# Nanobody mutations against a bacterial phosphoesterase

The target was a bacterial phosphoesterase.

Target sequence: MDEQDYTIGIISDTHGLLRPGVSTVFQDVDLIIHAGDIGSQSVLNELKSMSTVVAVRGNMDHEAWARGLPLTEVAEIGKSLVYVLHDVSRLDLEPSSSGFLAVINGHTHRPLIKKQNGVLYVNPGNSGPGSSNPTVALMHIKDGTLSARVETI

Starting nanobody, numbered sequentially: QVQLQESGGGLVQPGGSLRLSCAASGDFDSINRVGWYRQAPGHQRELVAVKFKSLPDVYTESVKGRFTISRDNARKMVYLQMNSLKPEDTAVYYCNAANRSASGYRPSDQSYWGQGTQVTVSS

Predicted complex (target, then binder):
């Protein structure tokens, strides 16, 4: 059984702008998760040039390029399951009983990290053009234990 | 490279059953994650079920207990058994397959989609 650590870059609500600082913060991540409201295909393509991207559709992603983005997605990271959706109020399964260790979301533009019923909830905050304090998050998985922190960009 | 083709959709009455099939061509042996998604008219694509190599299957709450995802490596097939069908299950169903590395996600990882099969549940 391989004991491998993972670092996940978490970003949301880019609204068509990928700030230069994102590439620095996400330099050595194993995966990028975009929790929706991407805003343009160019943002998604830039993220894909940095790492593999798991992305979901946000409420503002209604153009043709976003048509195939799912509302929800499952990320398997080693032996850890992570659920991704833009608006956590629309959660369509019970994460703890479904075996999820984390739920990644966005929408509110407010960074938040909290643990509830053994599940880590991570909202990376707003990284888009209108933010006076743009943020992303980094999540670490070490021996199946998840932690996260918000990073100002 | 993998190509996926769904079949088995159709018109069915509420309470009925359908079995969706997804035939894979190409390097199916490298695929370690399979899934089904659906998209109703005017709605966005949503996850239905995912099967992993060594983790429990995942289902959304609306289909849990009614739908079963399965995989047949010898036939290069993915299936979705749908029981107790309801009008809200009406959608185009898409097969998804992915090759994920042991570390989870690397740039060389691949994901593939089928063209979809229509399921209509109405009396």
């Amino acid at each position: 059984m391989d004991e491998q650590d993972y670092t996940i870059g978490i970003i949301s609500d880019t609204h068509g702008l990928l700030r230069p600082g994102v590439s620095t913060v996400f330099q050595d991540v194993d995966l990028i998760i975009h929790a929706g409201d991407i805003g343009s295909q160019s943002v998604l393509n830039e993220l894909k040039s940095m790492s593999t991207v798991v992305a979901v559709r946000g409420n503002m992603d209604h153009e043709a390029w976003a048509r195939g983005l799912p509302l929800t997605e499952v990320a398997e990271i080693g032996k850890s399951l992570v659920y991704v959706l833009h608006d956590v109020s629309r959660l369509d399964l019970e994460p703890s009983s479904s075996g999820f260790l984390a739920v990644i979301n966005g929408h509110t533009h407010r960074p938040l990290i909290k643990k509830q019923n053994g599940v880590l909830y991570v909202n990376p905050g707003n990284s888009g053009p209108g933010s006076s304090n743009p943020t992303v998050a980094l999540m670490h998985i070490k021996d199946g234990t998840l932690s996260a922190r918000v990073e100002t960009i | 490279q993998v190509q996926l083709q769904e079949s088995g959709g159709g018109l069915v009455q509420p309470g009925g059953s359908l079995r969706l099939s997804c035939a894979a061509s190409g390097d199916f042996d490298s695929i370690n994650r399979v899934g089904w998604y659906r998209q109703a008219p005017g709605h966005q694509r949503e996850l239905v079920a995912v099967k992993f190599k060594s983790l429990p299957d995942v289902y959304t709450e609306s289909v849990k207990g009614r739908f079963t995802i399965s995989r047949d490596n010898a036939r290069k097939m993915v299936y979705l058994q749908m029981n107790s069908l309801k009008p809200e299950d009406t959608a185009v169903y898409y097969c998804n397959a992915a090759n994920r590395s042991a570390s989870g996600y690397r740039p060389s990882d691949q994901s593939y989609w089928g063209q979809g099969t229509q399921v209509t549940v109405s009396s």

All structures and binding effects here were computed, and none was measured.

## CDR1 and the target's E73

The first variant was R33->F. The binder's R33 formed a salt bridge with target E73 and hydrogen-bonded to the backbone of target V74. The mutation left the nanobody a weaker predicted binder. F33 found no stable contact, and new salt bridges from binder R100 and R106 apparently could not make up for the lost charge pair.

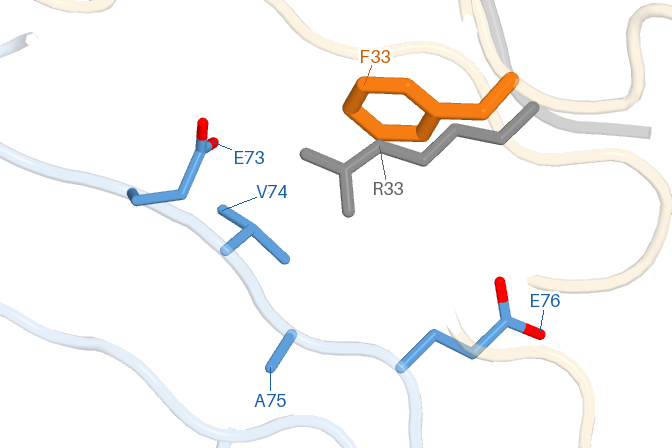
R33->F near target E73 and V74, with the old side chain gray, the new one orange and target residues blue. The close-ups each come from a single predicted structure, whose polar contacts are dashed; the discussion ignores those that don't recur across predictions.

R33->N replaced the same arginine with a short, neutral amide. The predicted outcome was a loss of binding. N33 only grazed target E76. With both neutral replacements falling short, the position seemed to need a positive charge that could reach target E73.

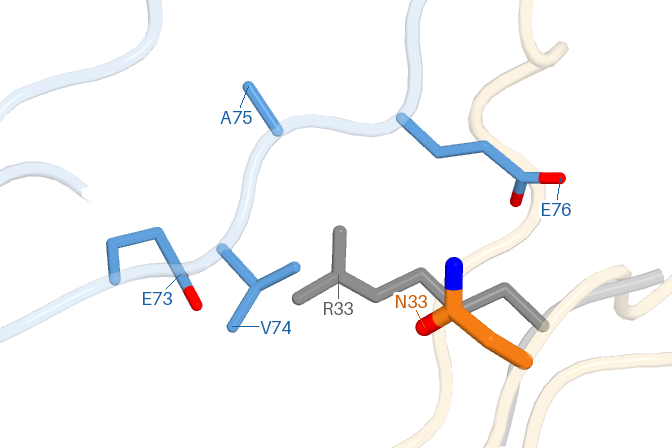
R33->N near target E73, V74 and E76.

## The CDR2 and CDR3 contacts

S103->I changed a CDR3 serine that rested against target Y6. The computed verdict was essentially unchanged binding, so the baseline stood. I103 touched both Y6 and D30 on the target, but a greasy side chain probably gained little beside an aspartate.

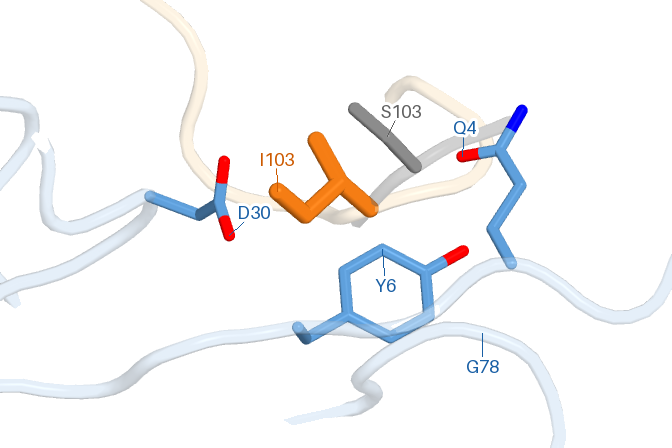
S103->I near target Y6 and D30.

Y59->D replaced a CDR2 tyrosine that just brushed target L93. The prediction was a major setback, with no reliable binding pose. So light a contact did not explain this, though the tyrosine may have supported the nanobody's own structure.

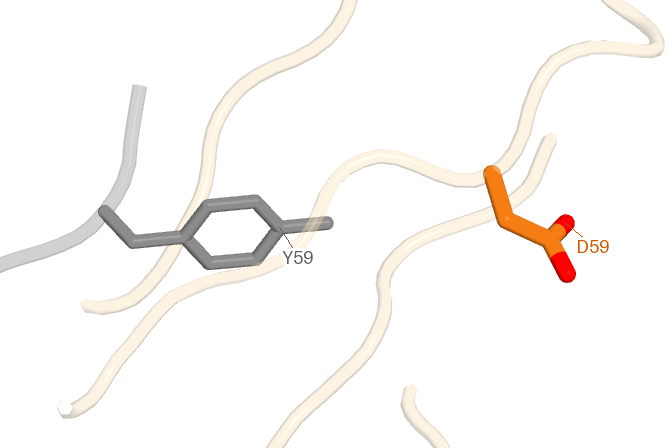
Y59->D, superimposed on the baseline pose.

F52->L trimmed a CDR2 residue that lay against target V74, E76 and L81. It left the nanobody a stronger predicted binder and became the baseline. L52 kept the E76 and L81 contacts, while the backbone of binder K53 and the side chain of binder S54 gained hydrogen bonds to target E76. The smaller hydrophobic residue may have let the loop settle closer to that strand.

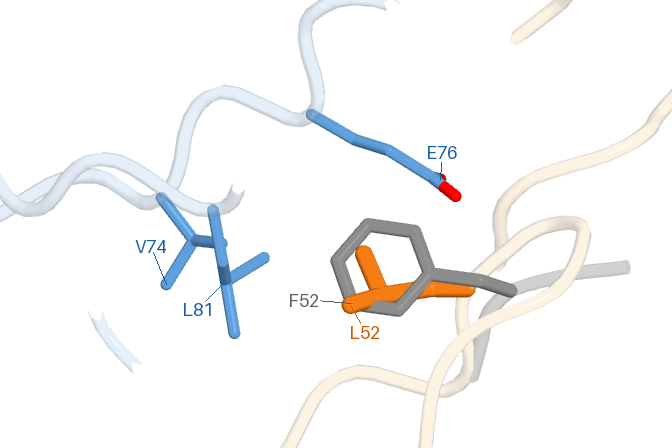
F52->L near target V74, E76 and L81.

The next variant combined S54->T, Y59->D and R106->P. Binder S54 hydrogen-bonded to target E76, binder Y59 skimmed target L93, and the backbone of binder R106 hydrogen-bonded to target T52. The outcome was a large predicted loss of binding, and no dependable pose emerged. Y59->D had done as much alone, so the other two mutations could not be judged.

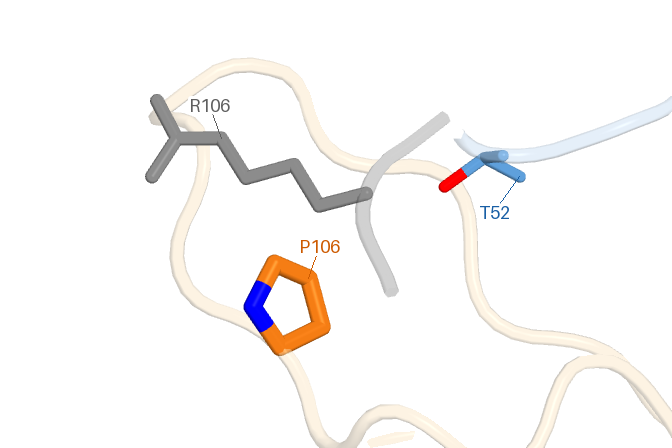
R106->P near target T52, superimposed on the baseline pose.

Y105->V shrank a CDR3 tyrosine that packed against target L31, T52, V54 and A75. The verdict was about the same predicted binding, and the tyrosine stayed. V105 made no lasting contact, while binder L55 and V58 picked up target K79 and V74, respectively. Either those contacts compensated or the ring mattered less than it appeared to.

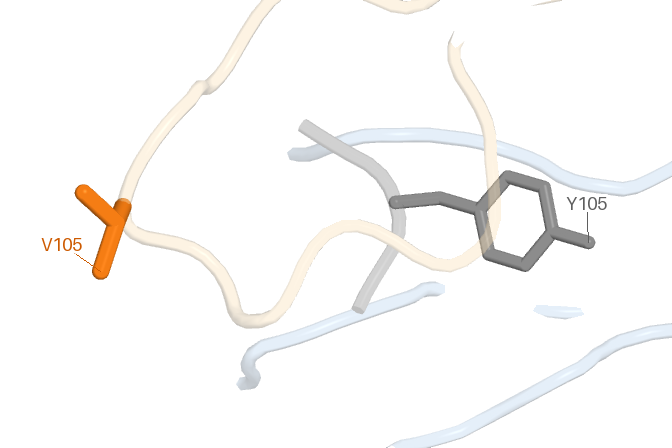
Y105->V, with the baseline nanobody superimposed on the variant's pose.

L52->K put a positive charge where the binder's leucine met target E76 and L81. In the prediction it was a severe setback, leaving no trustworthy pose. Despite the nearby glutamate, the likely problem was burying a charge against a hydrophobic patch.

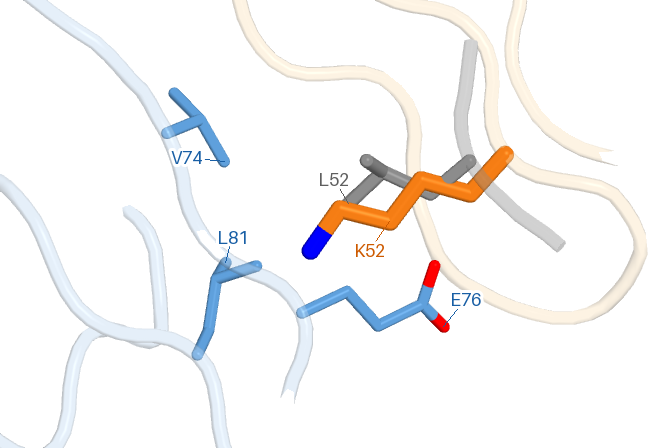
L52->K near target V74, E76 and L81, superimposed on the baseline pose.

Y105->D returned to the tyrosine lying on target L31, T52, V54 and A75. It left the nanobody a far weaker predicted binder. The pose was different, with the backbone of D105 hydrogen-bonding to target R90. Since valine had been tolerated, the trouble was probably bringing a negative charge to a largely nonpolar patch.

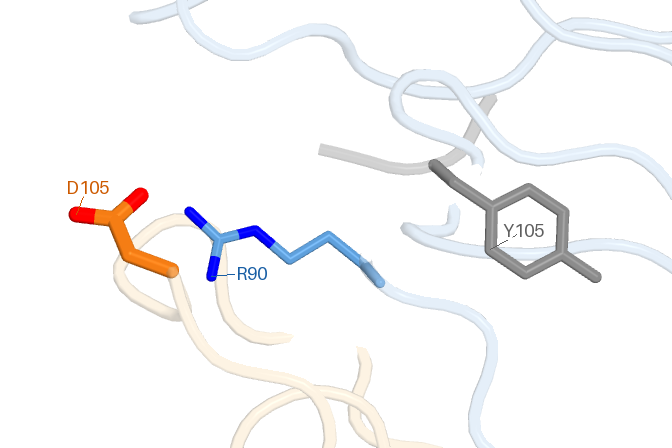
Y105->D near target R90, with the baseline nanobody superimposed on the variant's pose.

## Around the target's E73 to L81 stretch

R33->K, L55->F and S111->D came together. Binder R33 held target E73 and the V74 backbone, binder L55 touched target E76 and L81, and binder S111 had no steady partner. The predicted outcome was a gain in binding, and all three entered the baseline.

The pose shifted. K33 kept the E73 salt bridge, F55 spread over target E76, K79, S80 and L81, and D111 sat near the like charge of E73. Binder R100 gained a salt bridge to E73 and packed on target V54, while binder Y105 left target L31 and T52. The broader aromatic packing and extra salt bridge plausibly helped, but no single mutation could be credited.

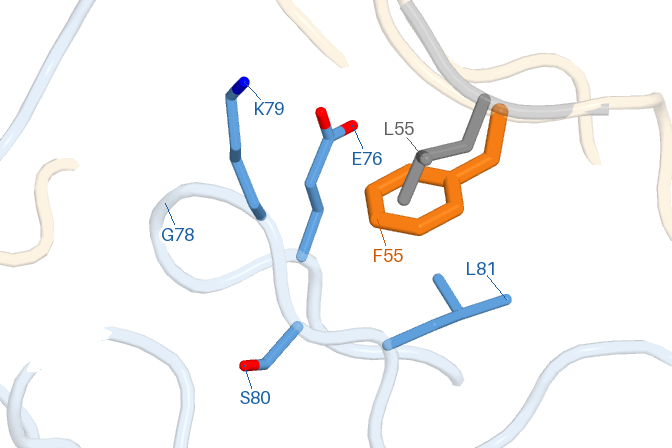
L55->F near target E76, K79, S80 and L81.

V50->I enlarged a CDR2 valine that made only glancing contact with target V74. The computed verdict was sharply reduced binding. I50 did pack against V74, so the contacts gave no clear explanation. There may have been no room for another carbon.

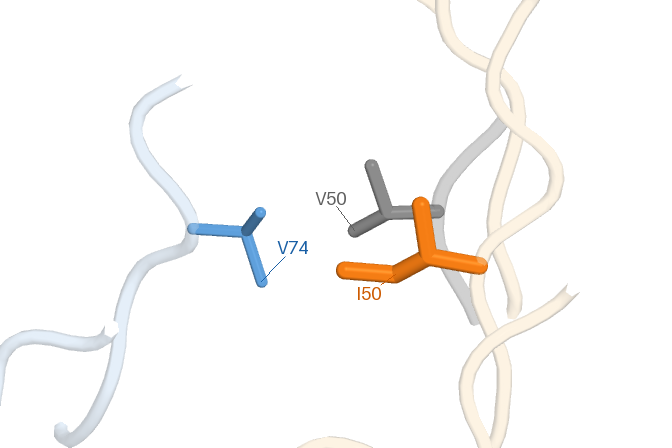
V50->I near target V74.

## The CDR3 edge

S103->Y replaced a serine that by now had no consistent target contact. It was predicted to be a setback, even though Y103 reached target Y6, D30, L31 and I77. The contacts did not account for the loss, though fitting the ring may have strained the loop.

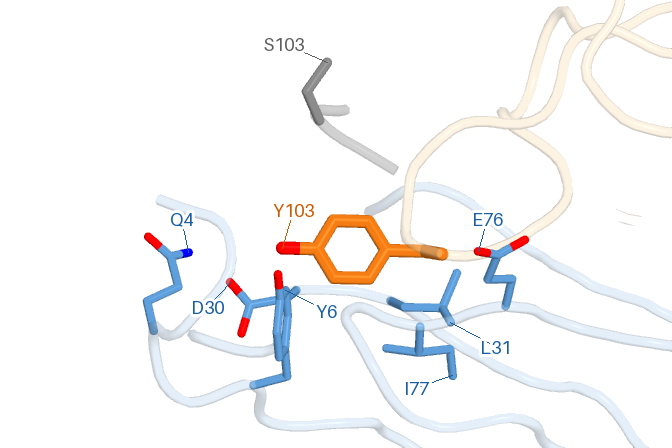
S103->Y near target Y6, D30, L31 and I77, with the baseline nanobody superimposed on the variant's pose.

G104->S added a side chain to a binder glycine that grazed target D30. It left the nanobody an equally good predicted binder and was not kept. S104 only brushed target D30 and T52, probably too lightly to matter.

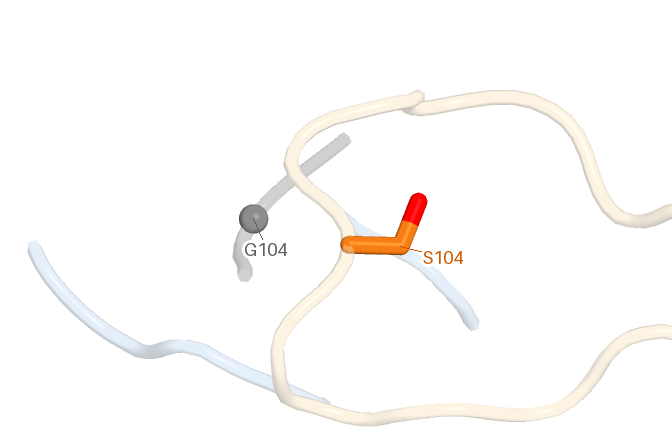
G104->S, with the baseline nanobody superimposed on the variant's pose.

## The loops around the target's E76

L52->E replaced the binder leucine then packed against target V74, E76 and L81. The outcome was a steep predicted loss of binding, with no convincing pose. Repulsion from E76 may have contributed, but lysine had also done badly, which suggested that the site disfavored either charge.

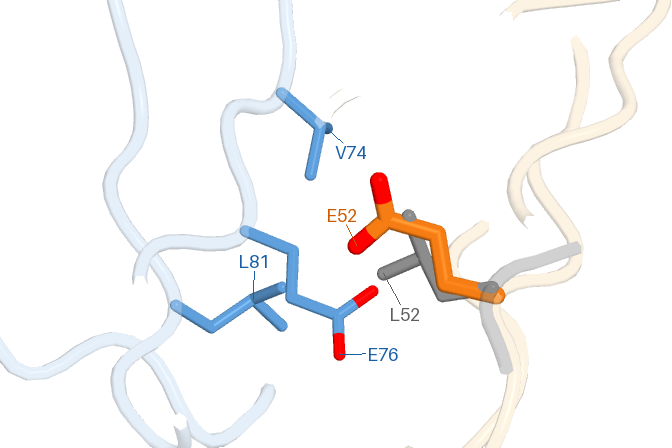
L52->E near target V74, E76 and L81.

N32->R changed a CDR1 asparagine with no stable target contact. The verdict was improved predicted binding, and this variant became the baseline. R32 formed a salt bridge with target E76. Its long side chain apparently added a charge pair without disturbing the rest of the interface.

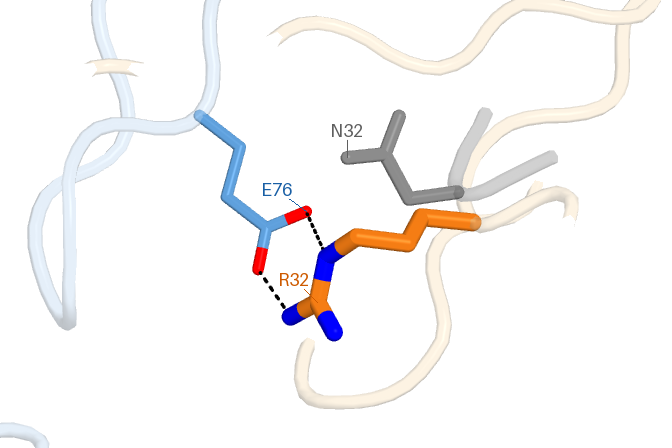
N32->R near target E76.

L52->H, A102->Y and R106->T were tried together. Binder L52 rested on target L81, binder A102 on target Y6, D30 and I77, and binder R106 lightly touched target T52. The combination was predicted to be a major setback. The pose shifted, H52 met target V74 instead of L81, and T106 had no steady contact. Y102 packed on target L31, T52, V54, E76 and I77 and made a backbone hydrogen bond to E76. A polar residue at 52 was a plausible cause, but the three effects could not be separated.

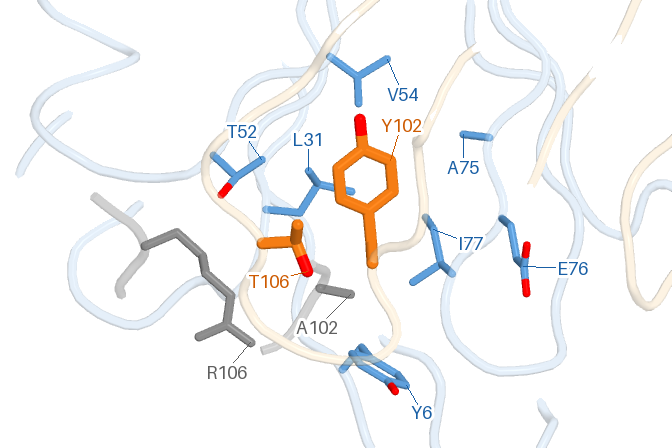
A102->Y and R106->T near target L31, T52, V54, E76 and I77.

S103->Y was tried again on this baseline, where the serine just reached target D30. It left the nanobody a weaker predicted binder once more. Y103 merely skimmed target E76, while binder R100 lost target T52 and binder A102 lost target I77. The ring seemed to unsettle its neighbors in a way the smaller isoleucine had not.

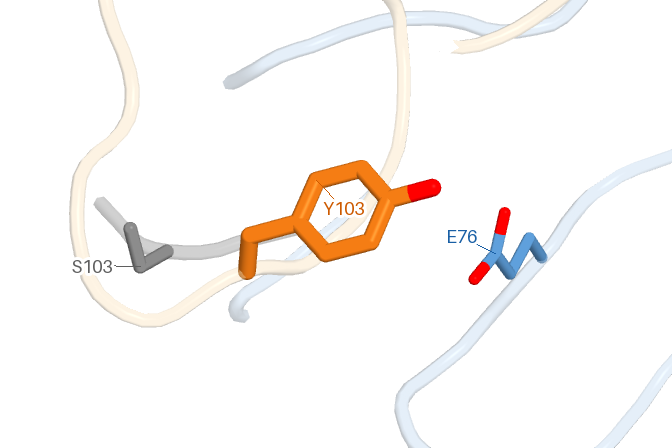
S103->Y near target E76, with the baseline nanobody superimposed on the variant's pose.

F55->D replaced the binder ring covering target E76, K79, S80 and L81. The predicted outcome was a large loss of binding. D55 still touched L81 but sat close to the like charge of E76, and binder R100 lost its salt bridge to target E73. Lost packing and repulsion probably both contributed.

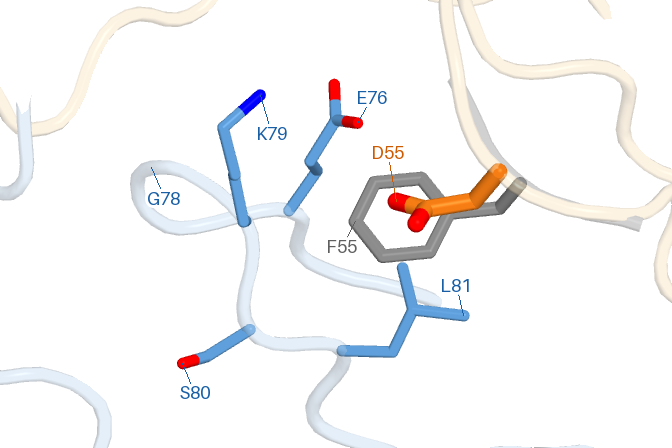
F55->D near target E76, K79, S80 and L81.

## What this target wants

The best design carried N32->R, R33->K, F52->L, L55->F and S111->D. It was predicted to bind far better than the starting nanobody, with a confidently modelled interface.

Final sequence: QVQLQESGGGLVQPGGSLRLSCAASGDFDSIRKVGWYRQAPGHQRELVAVKLKSFPDVYTESVKGRFTISRDNARKMVYLQMNSLKPEDTAVYYCNAANRSASGYRPSDQDYWGQGTQVTVSS

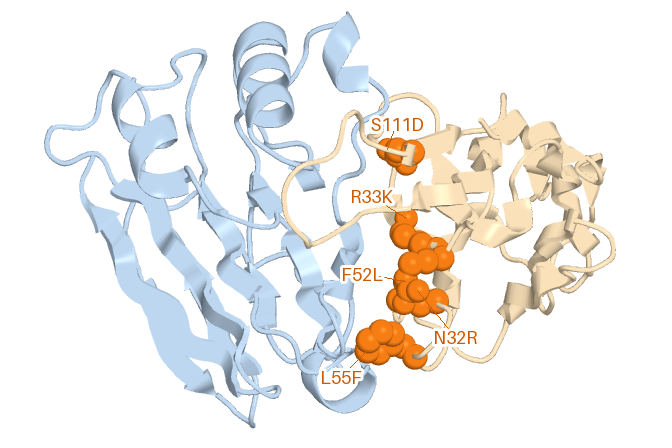
The final complex, with the target pale blue, the nanobody pale orange and side chains that differ from the start as orange spheres.

The predictions favored positive side chains facing the target's two strand glutamates: binder R32 for E76, and binder K33 and R100 for E73. Beside those charge pairs they favored hydrophobic cover for target L81, from leucine at binder position 52 and a nonpolar residue at 55, phenylalanine in the best design.

Several unmutated binder residues completed the modelled interface. Y37 hydrogen-bonded to target E73, the R45 and E61 backbones paired with target L71 and D92, V58 packed on target F100, and A102 sat against target Y6, D30 and I77.

On the binder, the predictions argued against neutral residues at 33, either charge at 52, aspartate at 55, 59 or 105, and extra bulk such as isoleucine at 50 or tyrosine at 103. Touching more of the target was not enough to improve predicted binding when the side chain did not suit its surroundings.